Q: What is the target, and where does the binder sit?

A: It is a RelE/ParE family toxin from a type II toxin-antitoxin system in Weeksellaceae. The binder, a nanobody, is modelled against the toxin's strands and neighbouring helices and loops. All structures and binding outcomes here are computed predictions, not measurements.

Q: The target sequence is: MEVLLSSIAKNDIRLLMRVFKAEKERKDKYFLDKLKDTVQQIVKDSMQIGIKNKEMQVIKIENLPVTIHYIFEDNNHLLITAVFKE

The starting nanobody is: QVQLQESGGGLVQPGGSLRLSCAASGFTFSDSIMGWVRQAPGEGREWVSAISRSGGSTYYADSVKGRFTIARDNVKNTLYLLMDSLKSDDTAVYYCARIGVRLIGQPTSKTYWGQGTQVTVSS

How are mutations compared?

A: Each step mutates the nanobody and is judged against the working design, the best so far. Numbering is sequential along each chain and follows no antibody scheme.

Q: In CDR3, Ile104 rests against the target's Thr38, Ile59 and Glu62. Is binding preserved, improved or reduced by changing isoleucine 104 to asparagine?

A: Greatly reduced, in the prediction. No reliable bound arrangement emerges. A polar amide may be poorly suited to this partly hydrophobic patch.

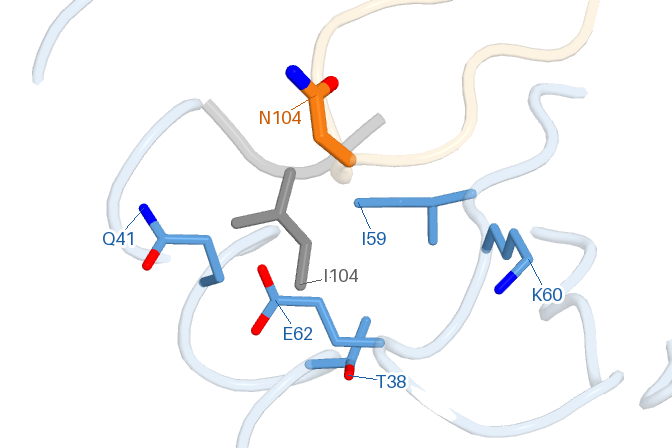
Isoleucine 104 to asparagine, with the old side chain gray, the new one orange, and target residues including Thr38, Ile59 and Glu62 blue. The close-ups each come from a single predicted structure, whose polar contacts are dashed; some don't hold up in repeat predictions, and the text doesn't count them.

Q: Ser52 in CDR2 touches the target's Phe84. Does serine 52 to leucine make the binder less effective?

A: Yes, it is predicted to be far less effective. The nanobody has no convincing placement, perhaps because leucine is too large for the space beside that ring.

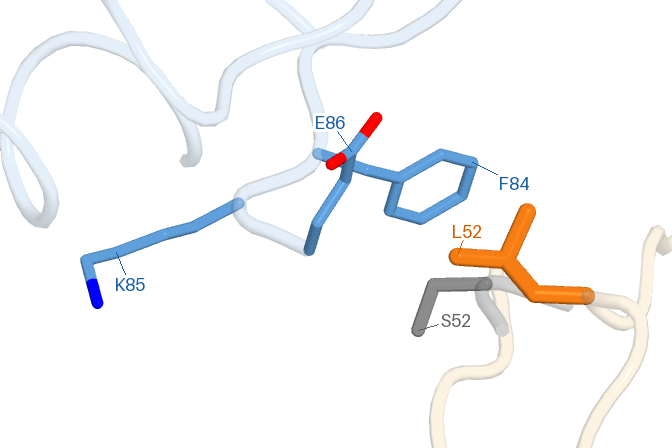
Serine 52 to leucine, near target Phe84, Lys85 and Glu86.

Q: Arg102 in CDR3 forms a salt bridge with target Asp45, contacts Ile59, and hydrogen-bonds to Tyr70, while its backbone pairs with that of target Val58 and Lys60. Does arginine 102 to lysine weaken or strengthen the grip?

A: It strengthens the predicted grip, and the working design takes the lysine. The backbone pairing and Ile59 contact survive, while the Asp45 and Tyr70 interactions go. Pairing along the target's strand seems to matter more than the salt bridge, though the contacts do not explain the gain.

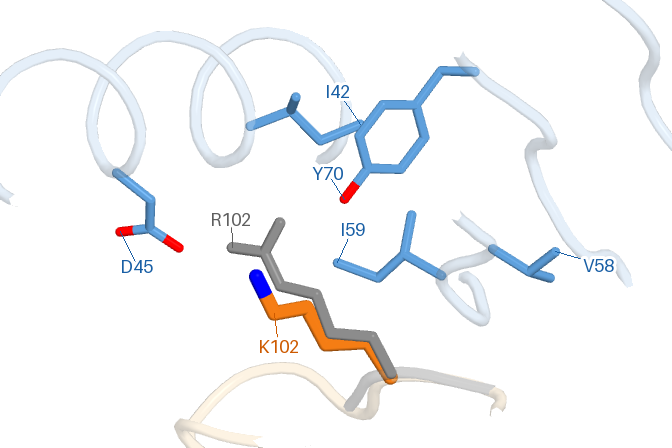
Arginine 102 to lysine, near target Asp45, Val58, Ile59 and Tyr70.

Q: Ser57 in CDR2 lies against target Phe84. What happens to binding with serine 57 to glutamine?

A: Predicted binding improves, and the mutation is kept. Glutamine retains that contact and hydrogen-bonds to the target's Asp12 and the backbone of Val83 and Lys85, probably because its amide reaches farther than serine's hydroxyl. Elsewhere, binder Lys65 gains contacts with target Ser7 and Ile8, while binder Ser54 and Tyr59 let go of target Glu86 and Phe84, respectively.

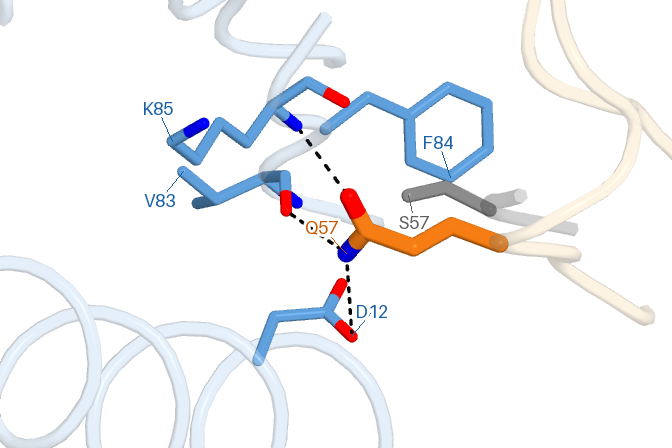
Serine 57 to glutamine, near target Asp12, Val83, Phe84 and Lys85.

Q: Binder Ser52 still sits against target Phe84. Does serine 52 to threonine make the binder less effective?

A: Yes, much less, by prediction. No dependable complex forms in the model. Threonine keeps the hydroxyl and adds only a methyl branch, which suggests very little spare room.

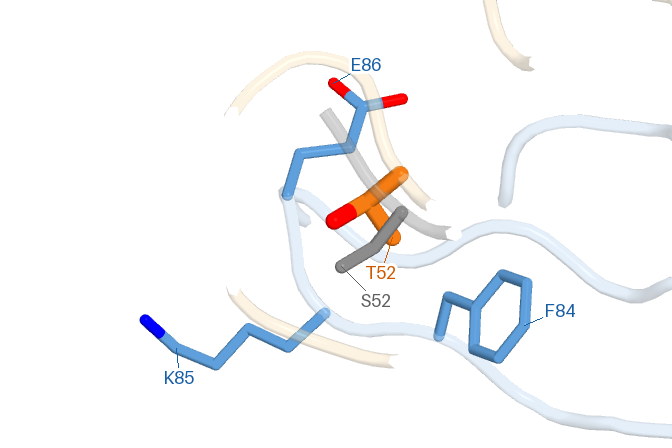
Serine 52 to threonine, near target Phe84, Lys85 and Glu86.

Q: Thr58 in CDR2 only grazes target Ile8 and Phe84. Does threonine 58 to isoleucine loosen or tighten the grip?

A: Neither; the computed grip is essentially unchanged, and threonine stays. Isoleucine skims the same residues, so its extra hydrophobic surface probably finds little to cover.

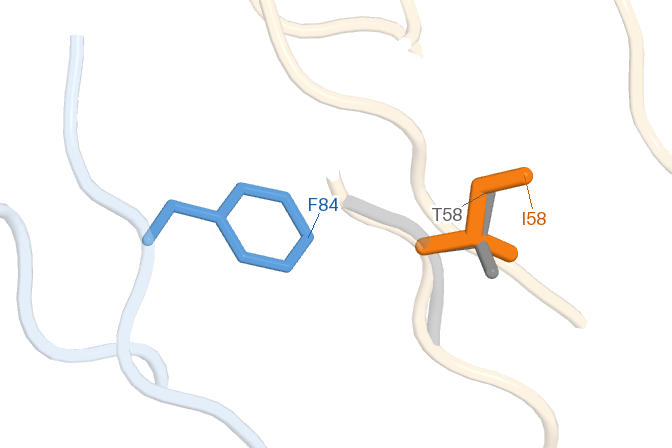
Threonine 58 to isoleucine, near target Phe84.

Q: Binder Ile104 now contacts target Ile59 and Glu62. Is binding preserved, improved or reduced after isoleucine 104 to threonine?

A: Preserved, in the prediction, and the working design keeps isoleucine. Threonine gives up those contacts and just brushes target Gln41, so that packing looks dispensable here. Lost packing alone may therefore not explain the asparagine result, although that arose in an earlier design.

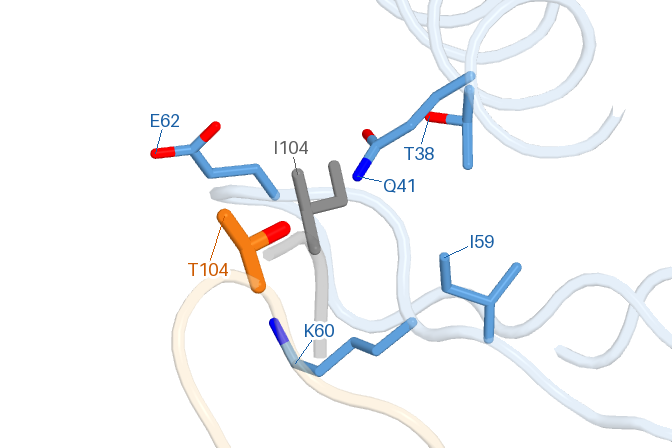
Isoleucine 104 to threonine, near target Gln41, Ile59 and Glu62.

Q: Tyr59 in CDR2 nestles among target Ile8, Met56, Thr81 and Ala82. Does tyrosine 59 to lysine make the binder less effective?

A: Yes, predicted binding falls sharply. Lysine makes a salt bridge with target Asp12 and touches Ala82 and Phe84, but leaves Ile8, Met56 and Thr81. Binder Gln57 loses its bond to target Val83, and binder Lys65 loses target Ser7 and Ile8, though binder Pro107 meets target Asp45. A new charge pair apparently cannot replace a ring covering this largely hydrophobic patch.

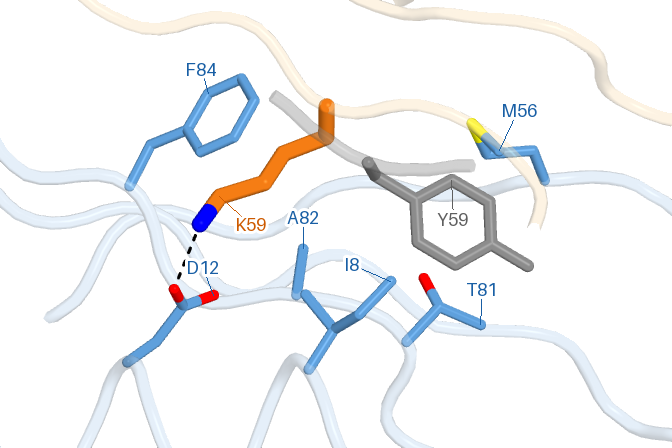
Tyrosine 59 to lysine, near target Ile8, Asp12, Met56 and Ala82.

Q: Ile51 in CDR2 has only marginal contact with target Phe84. Does isoleucine 51 to tryptophan weaken or strengthen the grip?

A: It greatly weakens the modelled grip, leaving the nanobody's placement uncertain. This position usually faces into a nanobody's core, so a bulky ring could distort CDR2.

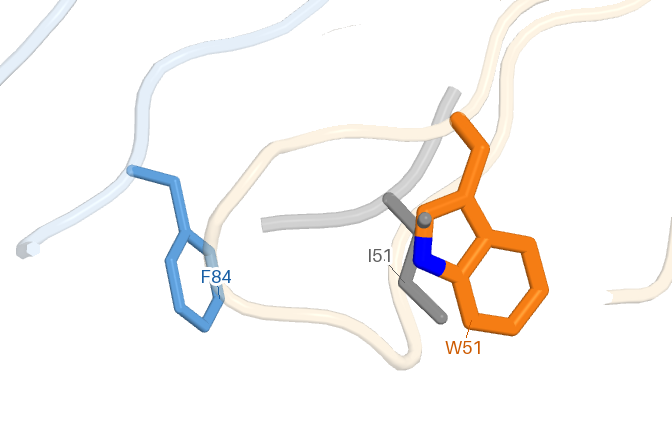
Isoleucine 51 to tryptophan, near target Phe84.

Q: With binder Ile104 against target Ile59 and Glu62, how does binding respond to isoleucine 104 to leucine?

A: It is predicted to hold steady, and isoleucine remains. Leucine leans on target Gln41 instead, again suggesting that the original contacts are optional.

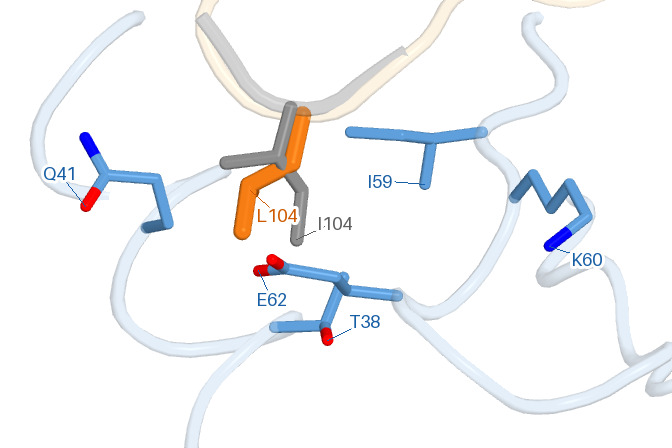
Isoleucine 104 to leucine, near target Gln41, Ile59 and Glu62.

Q: Binder Lys102 pairs with the backbone of target Val58 and Lys60 and touches Ile59. Is the binder less effective after lysine 102 to tyrosine?

A: Yes, far less in the prediction, with no trustworthy bound structure. Arginine and lysine are both flexible and positive, so a rigid, neutral ring may obstruct the pairing or remove a useful charge.

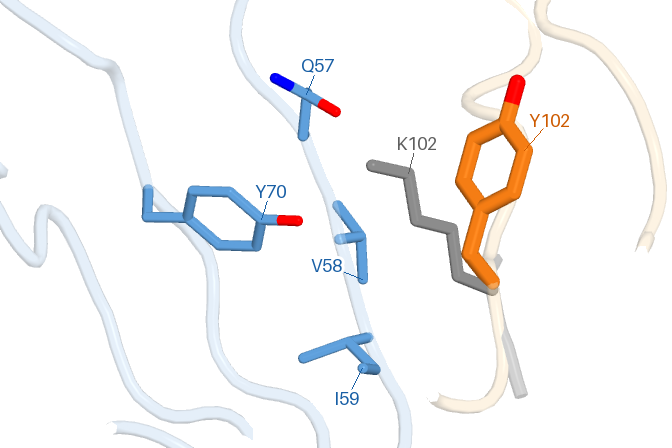
Lysine 102 to tyrosine, near target Gln57, Val58, Ile59 and Tyr70.

Q: At binder Ser52, which meets target Phe84, does serine 52 to phenylalanine weaken or strengthen the grip?

A: It severely weakens the expected grip. The model settles on no credible complex. Aromatic rings can stack, but this position probably lacks the space.

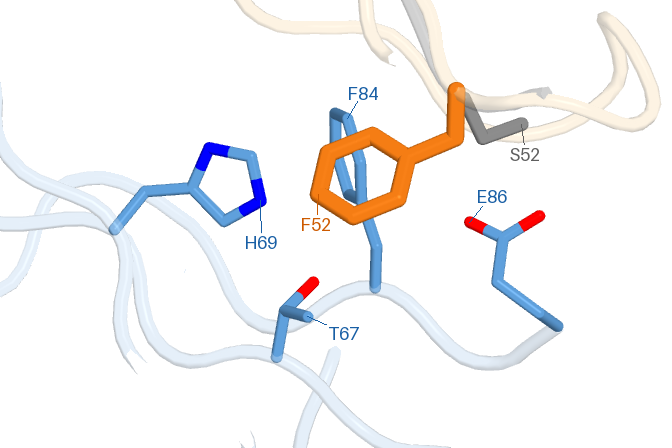
Serine 52 to phenylalanine, near target Thr67, His69, Phe84 and Glu86.

Q: Binder Gln57 touches target Phe84 and hydrogen-bonds to Asp12, Val83 and Lys85. Is binding preserved, improved or reduced by glutamine 57 to lysine?

A: Heavily reduced, as computed, with no well-defined binding position. Lysine might attract the aspartate, but it cannot both donate and accept hydrogen bonds as glutamine and serine can, and its charge may be costly to bury.

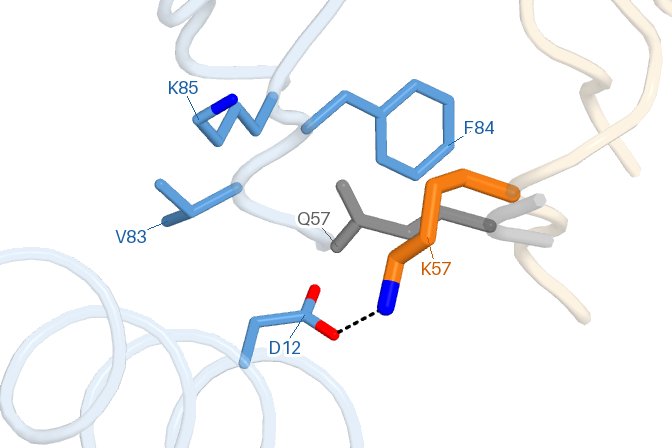
Glutamine 57 to lysine, near target Asp12, Val83, Phe84 and Lys85.

Q: Binder Ile51 hardly reaches target Phe84. Does isoleucine 51 to valine make the binder less effective?

A: No, it is predicted to be about equally effective, and isoleucine stays. Valine's contact is similarly faint. Unlike tryptophan, this small branched side chain plausibly preserves the loop's shape.

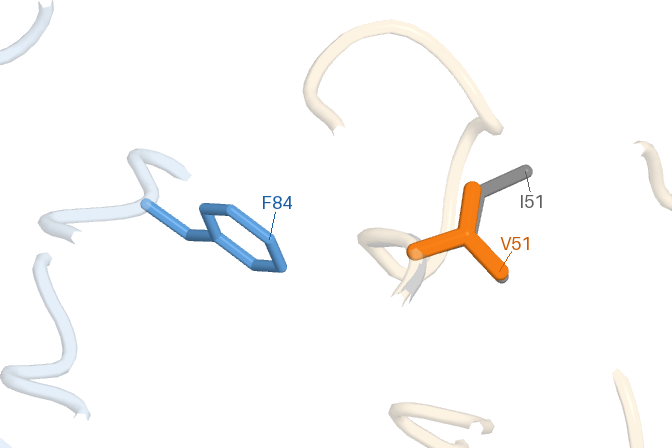
Isoleucine 51 to valine, near target Phe84.

Q: Arg53 in CDR2 engages target Glu86 through packing, a salt bridge and a backbone hydrogen bond. Does arginine 53 to glycine loosen or tighten the grip?

A: It tightens the predicted grip, and glycine enters the working design. Only the backbone bond remains, so the contacts alone do not explain the gain. Glycine's flexibility may let the loop make that bond with less strain.

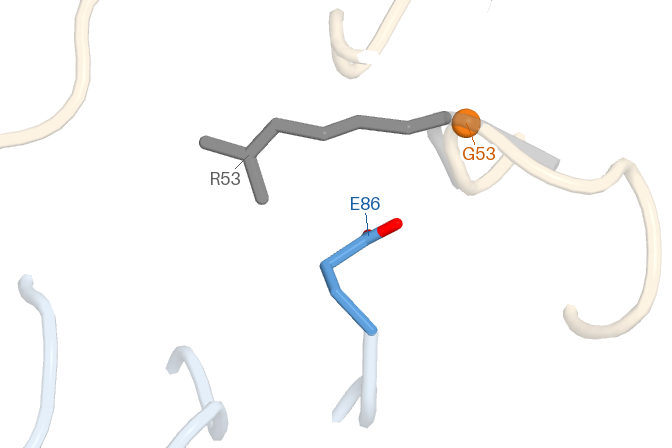
Arginine 53 to glycine, near target Glu86.

Q: Val101 in CDR3 rests on target Val58 and Lys60. Is binding preserved, improved or reduced following valine 101 to isoleucine?

A: Reduced, in the prediction, so valine stays. Isoleucine keeps target Val58 but trades Lys60 for Thr67. The added bulk may nudge the neighbouring backbone pairing out of its preferred position.

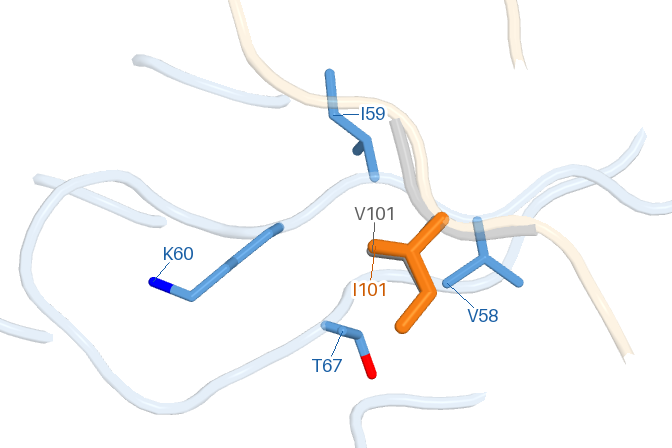
Valine 101 to isoleucine, near target Val58, Lys60 and Thr67.

Q: Binder Tyr59 covers target Ile8, Met56, Thr81 and Ala82. Does tyrosine 59 to histidine make the binder less effective?

A: No, modelled binding is about the same, and tyrosine is retained. Histidine contacts target Ile8, Met56, Ala82, Phe84 and His69, with a hydrogen bond to His69, while binder Lys65 loses its bond to target Ser7. Another flat ring seems able to cover this patch where lysine cannot.

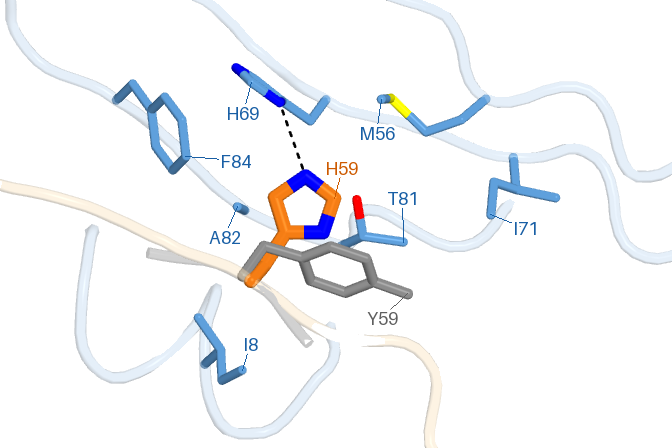
Tyrosine 59 to histidine, near target Ile8, Met56, His69 and Ala82.

Q: Which design is best overall?

A: The one combining arginine 102 to lysine, serine 57 to glutamine and arginine 53 to glycine. It is predicted to bind far better than the start, with a confidently modelled interface.

Its sequence is: QVQLQESGGGLVQPGGSLRLSCAASGFTFSDSIMGWVRQAPGEGREWVSAISGSGGQTYYADSVKGRFTIARDNVKNTLYLLMDSLKSDDTAVYYCARIGVKLIGQPTSKTYWGQGTQVTVSS

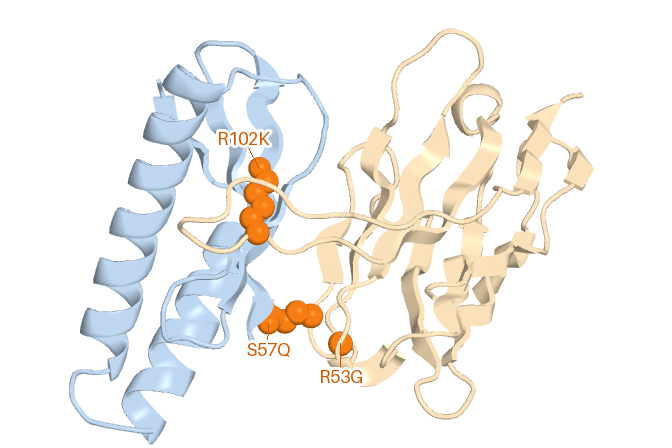
The final complex, with the target pale blue, the binder pale orange and side chains that differ from the start as orange spheres.

Q: What does this target want from a binder?

A: The predictions favor a CDR3 whose backbone pairs with target Val58 and Lys60, with compact valine at 101 and flexible lysine at 102. In the final model, that lysine also hydrogen-bonds to target Gln57 and Tyr70.

In CDR2, they favor a small serine at 52 beside target Phe84, glycine at 53 bonding to target Glu86, glutamine at 57 reaching target Asp12 and the nearby strand backbone, and a tyrosine or histidine ring at 59 over target Ile8, Met56 and Ala82.

Other contacts are untested by mutation, including binder Ile33 on target Thr67, His69 and Phe84, binder Trp47 on target Glu55 and Met56, and a salt bridge from binder Arg45 to target Glu55.

Q: And what should a design avoid?

A: The predictions argue against enlarging binder positions 52 or 101, and against tryptophan at 51, lysine at 57 or 59, tyrosine at 102 and asparagine at 104. Valine at 51, isoleucine at 58, and threonine or leucine at 104 are tolerated without clear gain. Overall, they appear to favor close fit and backbone hydrogen bonds over simply adding salt bridges.